# A helical minibinder against an AcrR-family regulator

The starting design is a 65-residue minibinder that lays two helices against an AcrR-family DNA-binding transcriptional regulator from Actinomycetes. All structures here are predictions, and every outcome is computed from them rather than measured.

Target sequence: MPHDTRTVLLASATALLDGGGVEAVTLREVGRLSGVSHMAPYKHFQDKESLLAVIATREMERLADMVGHAAGTPHDPGGTLRSVLHAYVSWALEHPVRFRLIYGGPWTCPRPELERAAERTAGVMADVVRLCQSSGEMPDRDPERCTCLLLAAVHGAVQLELAGHLTSGTDPDAVVDDLLDLLRSTR

Starting binder: MSRESRRERRLRRNEQAAEIQRLFDAEFVARVAELEEAGLATDETIDRAADILDAGEAARLRLVP

This is the structural model for those sequences.
Amino acid sequence: MPHDTRTVLLASATALLDGGGVEAVTLREVGRLSGVSHMAPYKHFQDKESLLAVIATREMERLADMVGHAAGTPHDPGGTLRSVLHAYVSWALEHPVRFRLIYGGPWTCPRPELERAAERTAGVMADVVRLCQSSGEMPDRDPERCTCLLLAAVHGAVQLELAGHLTSGTDPDAVVDDLLDLLRSTR
Amino acid sequence: MSRESRRERRLRRNEQAAEIQRLFDAEFVARVAELEEAGLATDETIDRAADILDAGEAARLRLVP
């Protein structure tokens, strides 16, 4: 069955998250919203933080998959990198609360599964950066540091957009495009 | 101001919020177990118990800055 109890509970929790942020997500409210049973969330999740960590991990894995699909077959590494970063921006703007959860959640302890999912996403991006470097479209520097720079730019542009602080005529895709143009242009 | 750094203060607030939530969850589970032992557990009585606990939690949160 494609909709087992855990999947239904996670879908309900994600809807609560999107609608009301971290504070709206409680095990009691997930049970109520899911229509399964009041006690089902307590059987499947140790606490609210554990539930949120599963959501964050799943969303980061989906981002890794989306980035991987956008990377596709690397015929045009520069165009591919642009597409990957635009996909990231689009996801973050479409799911701003999920984006904030991944990078600023209410974690009290390390979340190894989330960390591994984030490393996978960064790894896919670094692979595309390496291809860009081989084609002369990115500086010959540490590809992990180049990836960090690009991620920092995505995060900054998205946060500025969500706060309404980007100037008129600018959006996060334009910020990304300008950065890539600057990095590619030694002239 | 605080003797703690900004980062440490944020982590401690996270821990406090998490502990409050765990305590309310444990109380709810205990309340449902009491209803079950008494033969009074229904969707309605469980919902009412949840509503009472939610209202108490909300009232306390409004009083804490």

In the middle of the interface, binder helix 1 sets Phe28, Val29 and Val32 against a patch formed by target Arg28, Met39 and Tyr42, while binder Asp25 hydrogen-bonds to that tyrosine. Earlier in the helix, Gln21 meets target Lys48, and Asn14 and Glu15 reach the target loop carrying Pro106 and Thr108. Helix 2 presents Ile46 and Asp47 to target His38, and its Asp51, Asp54 and Glu57 form salt bridges with target Arg28 and Arg32.

Each trial mutates the parent, meaning the best binder up to that point, and is compared with it.

## The central patch and its flanks

Trial 1 makes Val29Gly, and the modelled interaction gets weaker. The valine rests on target Met39 and Tyr42, and without it the binder has no reliable placement. Glycine removes nonpolar surface and tends to loosen helices, either of which could matter here.

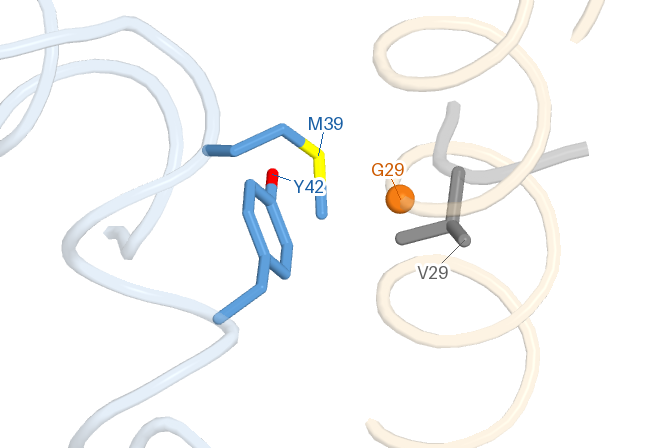
Val29Gly beside target Met39 and Tyr42, with the old side chain gray, the new one orange and target residues blue, as in all close-ups. Here and below, any dashes link polar atoms that lie close in one sampled model; the description keeps to bonds found in a majority of the models.

In trial 2, Asp47Lys with Ala50Trp is computed to be about neutral. Lys47 leans on target His38 where the aspartate made a hydrogen bond, and Trp50 spreads over target Arg28, Arg32 and His38. The binder shifts, however, and its Asn14, Glu15 and Gln21 lose their partners. The gains and losses seem to cancel, and the parent stays.

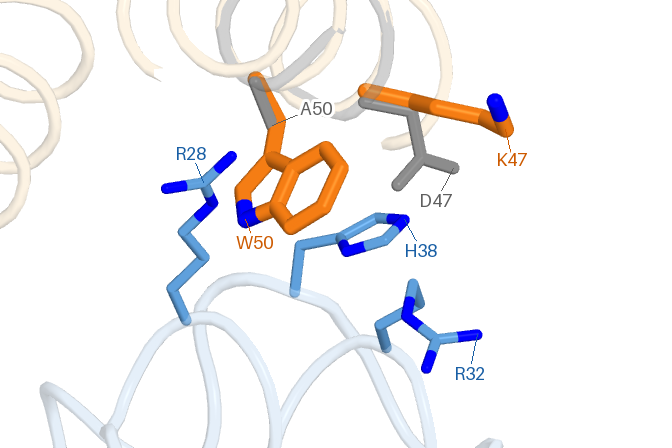
Ala50Trp and Asp47Lys with target Arg28, Arg32 and His38, the old binder superposed on the new pose.

Trial 3 combines Asn14Gly and Arg22Ile, which is computed to be unfavorable. Asn14 lies against target Pro106 in the parent, whereas Arg22 has no lasting partner. The variant's position is uncertain; a glycine in the helix at the loop contact is a plausible cause, but its effect is not isolated.

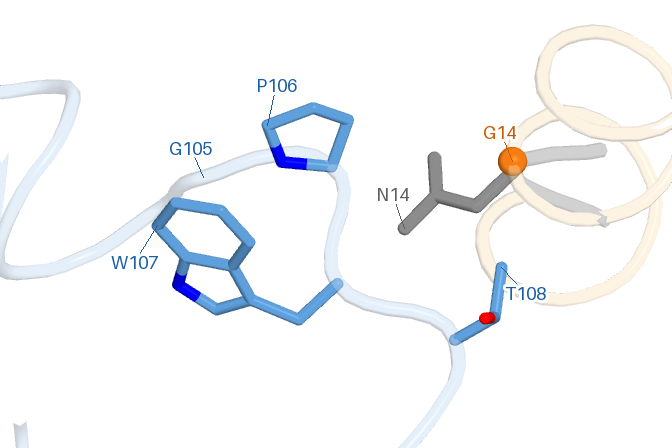
Asn14Gly near target Gly105, Pro106, Trp107 and Thr108, overlaid on the parent's pose.

With Asn14Arg and Gln21Asp in trial 4, the modelled interaction is essentially unchanged. Arg14 leaves target Pro106 for a salt bridge with target Glu23, and Asp21 touches target Thr26 instead of Lys48. The binder moves, gaining contact with target His38 while its Val29 loses target Met39. This different fit offers no advantage and is not kept.

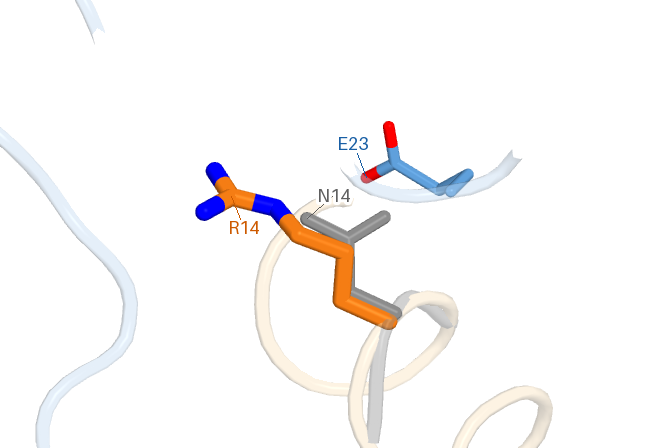
Asn14Arg with target Glu23, the old binder superposed on the new pose.

Trial 5 pairs Asn14Ser with Phe28Ala, and the modelled interaction weakens. No dependable binding mode emerges. Alanine cannot cover target Arg28 and Tyr42 as the phenyl ring does, which probably leaves a gap, though the shorter side chain facing target Pro106 may also contribute.

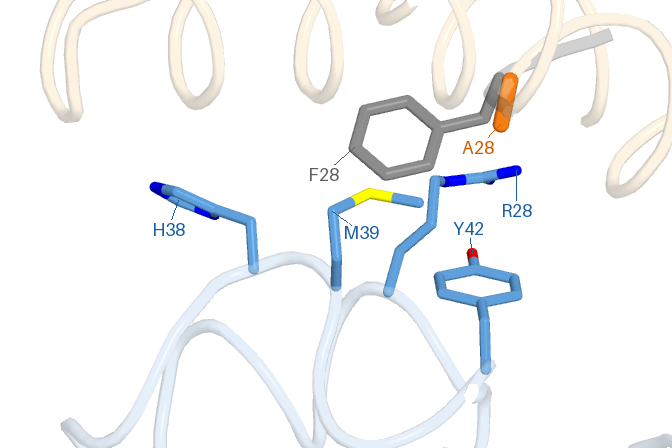
Phe28Ala among target Arg28, His38, Met39 and Tyr42, overlaid on the parent's pose.

## Around target Tyr42 and Met39

Asp25Phe and Asp51Lys, in trial 6, are computed to be unfavorable, and the docking becomes uncertain. Phenylalanine cannot make the hydrogen bond from Asp25 to target Tyr42. Lysine puts a positive charge where Asp51 paired with target Arg32. Either change could account for the loss.

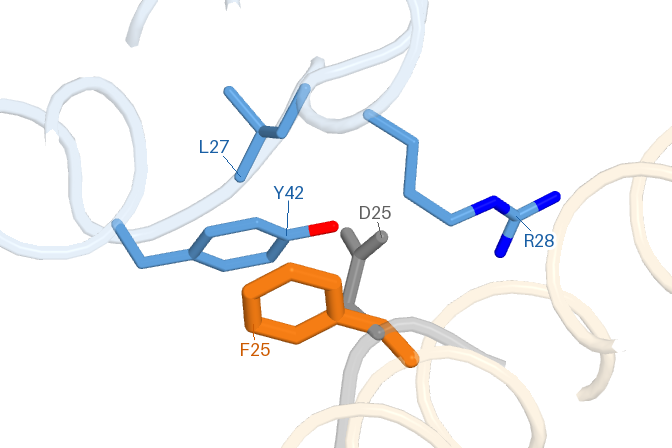
Asp25Phe beside target Leu27, Arg28 and Tyr42, overlaid on the parent's pose.

Trial 7 brings Arg22Lys and Val32Leu, and the modelled interaction gets weaker. Both are conservative, yet the complex is no longer well defined. Since binder Val32 touches target Met39 and Arg22 has no regular partner, crowding by the longer leucine is a reasonable but unproven explanation.

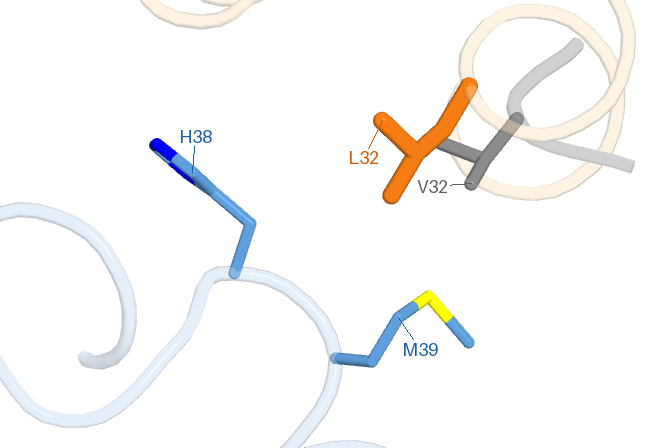
Val32Leu next to target His38 and Met39.

In trial 8, Ala18Tyr with Asp25Asn is computed to be unfavorable. Ala18 only grazes target Thr108 in the parent, and the variant is too poorly placed to show where a tyrosine would go. Asparagine keeps the size of Asp25 but loses its charge, possibly making it a poorer partner for the hydroxyl of target Tyr42.

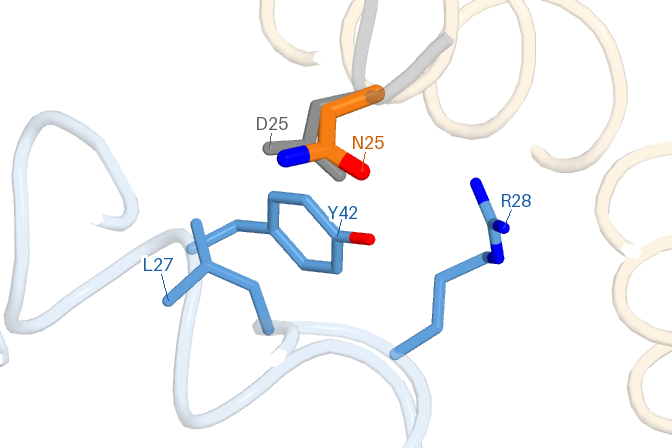
Asp25Asn beside target Leu27, Arg28 and Tyr42, overlaid on the parent's pose.

Trial 9 introduces Phe28Trp and Asp47Pro, a pair computed to be roughly neutral. Tryptophan keeps the phenylalanine's contacts with target Arg28 and Tyr42, so a larger ring can fit. Proline gives up the hydrogen bond to target His38 and only brushes target Arg32, while binder Leu53 settles against target Arg28. The parent is retained.

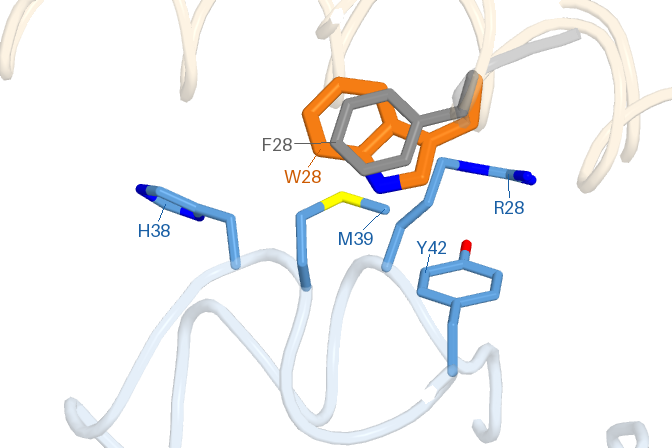
Phe28Trp among target Arg28, His38, Met39 and Tyr42.

The modelled interaction gets weaker with Phe24Trp and Asp25Ile in trial 10. Phe24 has only a glancing contact with target Arg28, and tryptophan adds bulk there, while isoleucine offers target Tyr42 no hydrogen-bond partner. The variant lacks a trustworthy placement, and the two effects cannot be separated.

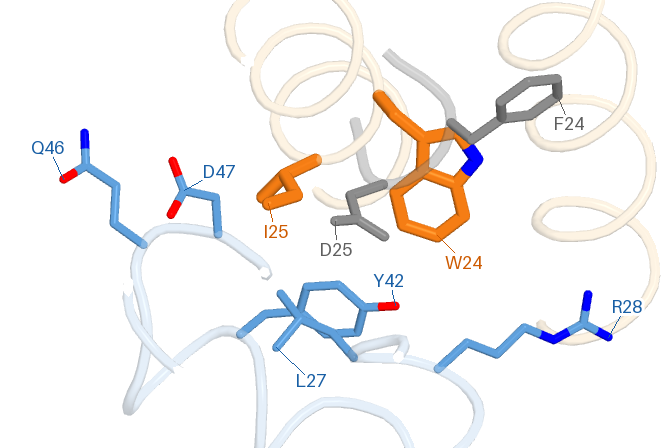
Asp25Ile and Phe24Trp with target Leu27, Arg28, Tyr42, Gln46 and Asp47.

Trial 11 makes Gln21Lys, Asp25Phe and Leu53Tyr, together computed to be unfavorable. Lys21 would bring like charge toward target Lys48, Phe25 removes the hydrogen bond to target Tyr42, and Tyr53 enlarges a side chain that just reaches target Arg28. With the binding mode unresolved, all remain possible causes.

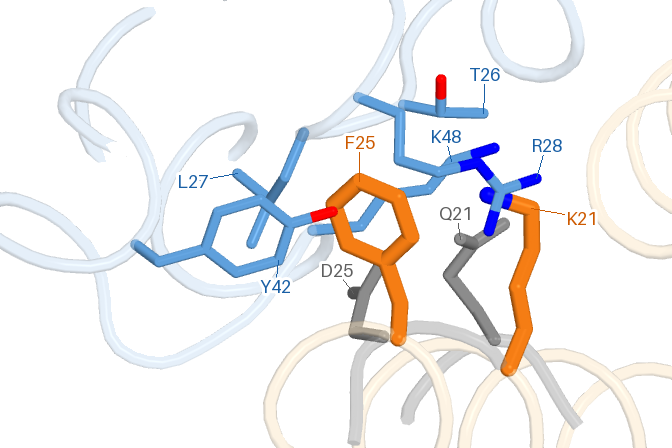
Asp25Phe and Gln21Lys with target Thr26, Leu27, Arg28, Tyr42 and Lys48, overlaid on the parent's pose.

Trial 12 changes only Asp25Met, and the modelled interaction weakens. Losing this aspartate is therefore enough to unsettle the docking, even with a flexible, helix-friendly replacement. Together with the Phe, Asn and Ile variants, this suggests that the site wants a carboxylate, able to accept a hydrogen bond from target Tyr42 close to the positive target Arg28.

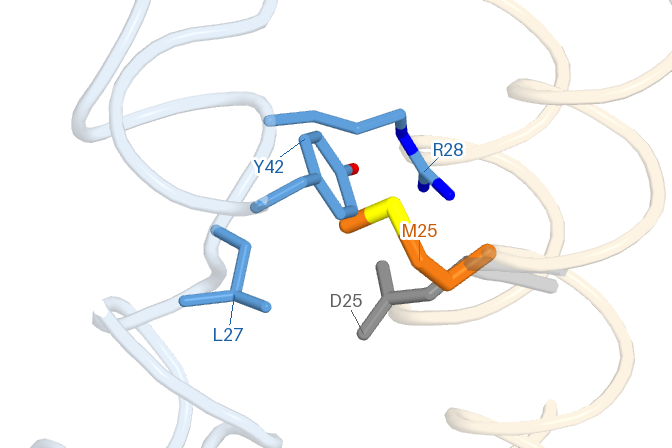
Asp25Met beside target Leu27, Arg28 and Tyr42, overlaid on the parent's pose.

## The target's Pro106 loop, Arg28 and the periphery

In trial 13, Glu15Gln with Glu57Trp is computed to be favorable, and the variant becomes the parent. Gln15 touches target Thr108 just as the glutamate did. Trp57 gives up the salt bridge to target Arg28 and finds no stable partner. The contacts do not explain the gain, although a neutral residue may be easier to bury against the threonine.

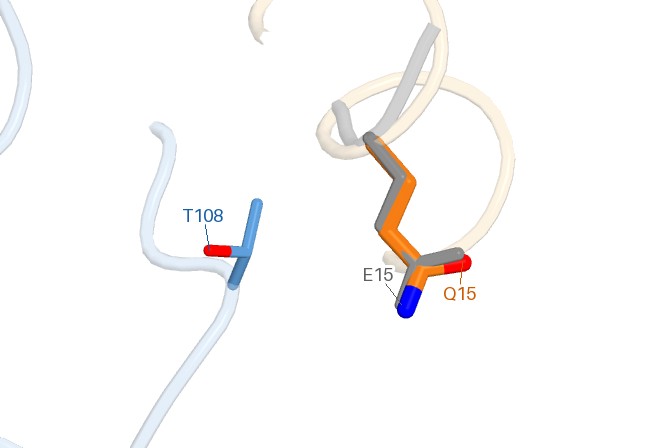
Glu15Gln against target Thr108.

Trial 14 adds Gln15Ile and Ala18Tyr; the modelled interaction gets stronger, and both are carried forward. Ile15 offers a nonpolar surface to target Thr108. Tyr18 reaches far beyond the alanine, lying against target Lys48, Glu49, Leu52, Pro106 and Thr108 and hydrogen-bonding to the Pro106 backbone.

Binder Gln21 and Arg22 also pick up target Thr26 and Asp47, respectively, while binder Asn14 loses a hydrogen bond to the backbone of target Trp107. Since the tyrosine is accommodated here, the loss in trial 8 more likely came from Asp25Asn.

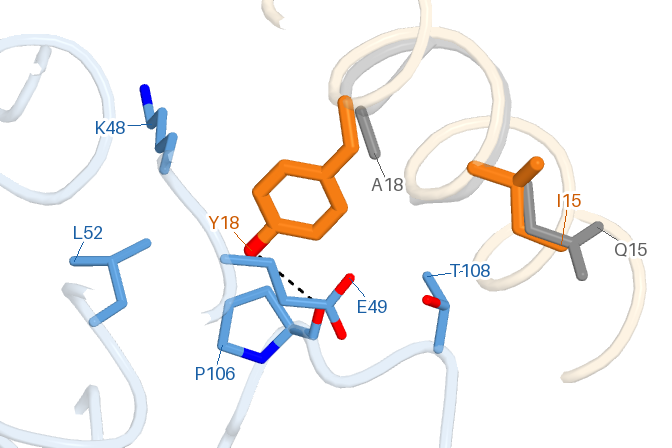
Ala18Tyr and Gln15Ile with target Lys48, Glu49, Leu52, Pro106 and Thr108.

Tyr18Ala with Arg60Lys, in trial 15, is computed to be unfavorable. Position 18 falls back to a faint contact with target Thr108, and binder Gln21 loses target Thr26, although the bond from binder Asn14 to target Trp107 returns. Neither residue at position 60 engages the target, so the missing ring is the likelier cause. The parent keeps Tyr18.

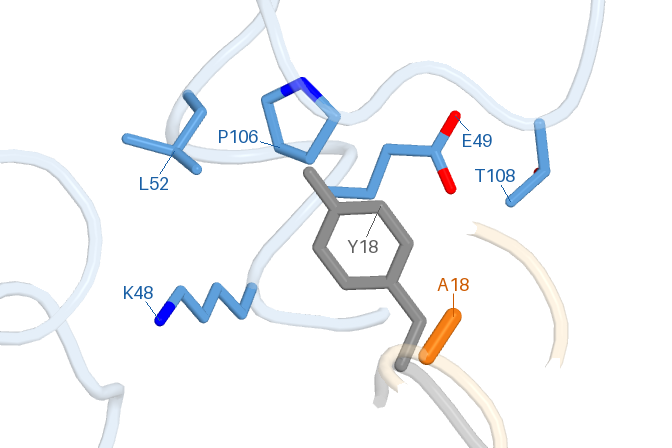
Tyr18Ala with target Lys48, Glu49, Leu52, Pro106 and Thr108.

Trial 16 makes the single reversion Trp57Glu, and the modelled interaction strengthens, giving a new parent. Glu57 restores the salt bridge to target Arg28, which the tryptophan did not engage. Binder Asp51 switches from target Arg28 to Arg32, binder Asp47 regains its hydrogen bond to target His38, and binder Phe28 reaches target Met39. In hindsight, trial 13 probably owed its gain to Gln15.

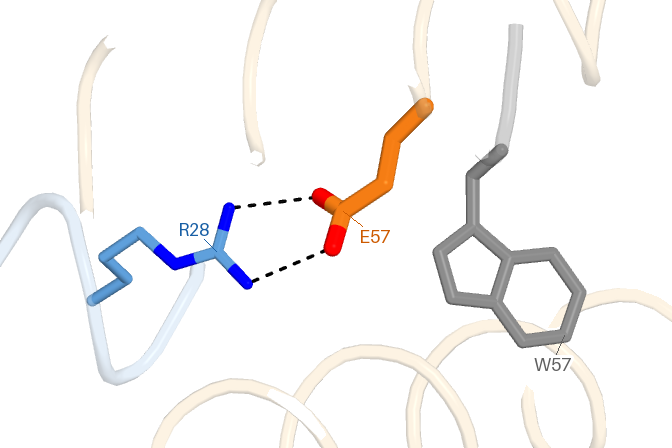
Trp57Glu facing target Arg28.

In trial 17, Asn14Phe with Phe28Tyr is computed to be strongly unfavorable, and the binder cannot be placed with any certainty. Phe14 puts a bulky ring where asparagine meets target Pro106. Tyr28 adds a hydroxyl to a ring set among target Arg28, Met39 and Tyr42. Given that tryptophan fits at 28, any penalty there would more likely reflect the hydroxyl than size alone, but neither mutation is isolated.

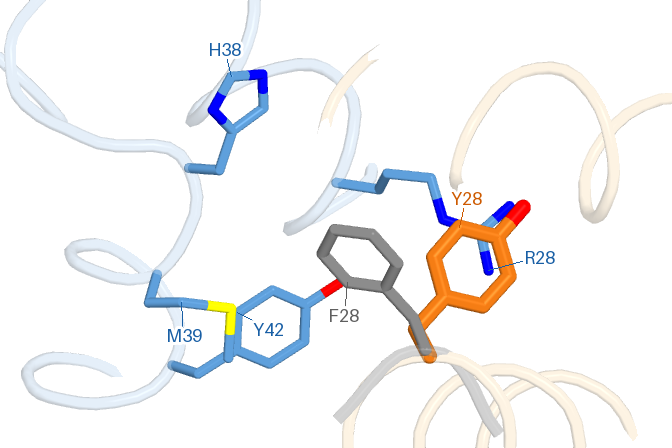
Phe28Tyr among target Arg28, His38, Met39 and Tyr42, overlaid on the parent's pose.

Trial 18 combines Arg3Gly, Glu19Arg and Arg48Glu, and the modelled interaction gets stronger, so all three are kept. None of these positions holds a contact with the target before or after. Position 3 is in a loop, 19 in helix 1 and 48 in helix 2.

Elsewhere, binder Arg10 meets target Gly104, and binder Asn14 again bonds to the target Trp107 backbone. Binder Tyr18 trades its hydrogen bond to target Pro106 for one to target Asp47, leaving target Lys48 and Leu52. The effect appears indirect and cannot be assigned to any one mutation.

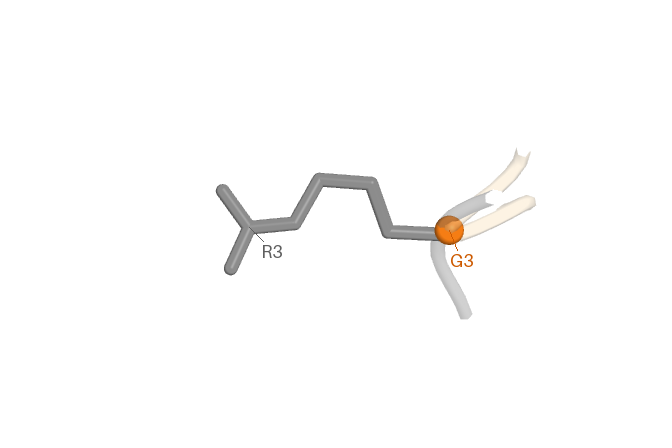
Arg3Gly, with the old binder superposed on the new pose and no target residue near enough to draw.

## The interface as a whole

The best design is the product of trial 18, carrying Arg3Gly, Glu15Ile, Ala18Tyr, Glu19Arg and Arg48Glu relative to the start. Its predicted interface is well defined, and its modelled interaction is far stronger than the starting design's.

Final binder: MSGESRRERRLRRNIQAYRIQRLFDAEFVARVAELEEAGLATDETIDEAADILDAGEAARLRLVP

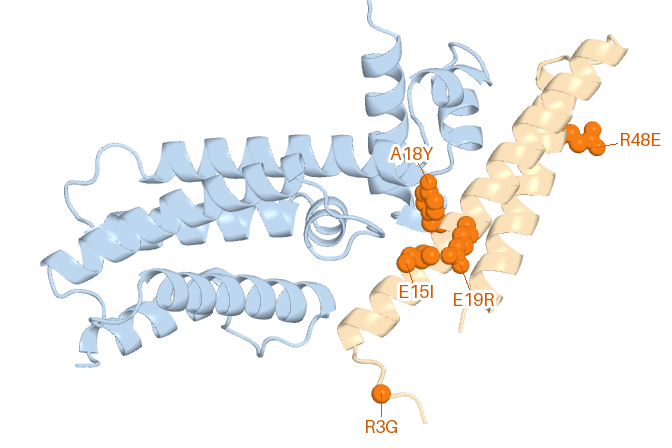
The final complex, with the target pale blue, the binder pale orange and side chains that differ from the start as orange spheres.

At the center, the predictions favor an aspartate at binder position 25, which in the final model hydrogen-bonds to target Tyr42 and pairs with target Arg28. Beside it they favor an aromatic residue at 28, phenylalanine or possibly tryptophan, and valines at 29 and 32 over target Met39.

On helix 2, they favor acidic side chains facing target Arg28 and Arg32. The evidence is direct for Glu57, while Asp51 and Asp54 are supported mainly by their salt bridges, and both sit near the like charge of target Glu29. Position 47 seems more tolerant.

Toward the target's loop, the predictions favor an uncharged residue at 15, here isoleucine, and a tyrosine at 18 spanning target Asp47, Glu49 and Thr108. Binder Arg10 and Asn14 supply hydrogen bonds to the loop's backbone, and binder Arg22 pairs with target Asp47.

The clearest things to avoid are replacing Asp25, putting glycine at 29 and trading Glu57 for tryptophan. Alanine at 18 or 28, tyrosine at 28, leucine at 32, lysine at 51, and glycine, serine or phenylalanine at 14 are also suspect, though each is computed to be unfavorable only in combination with another mutation.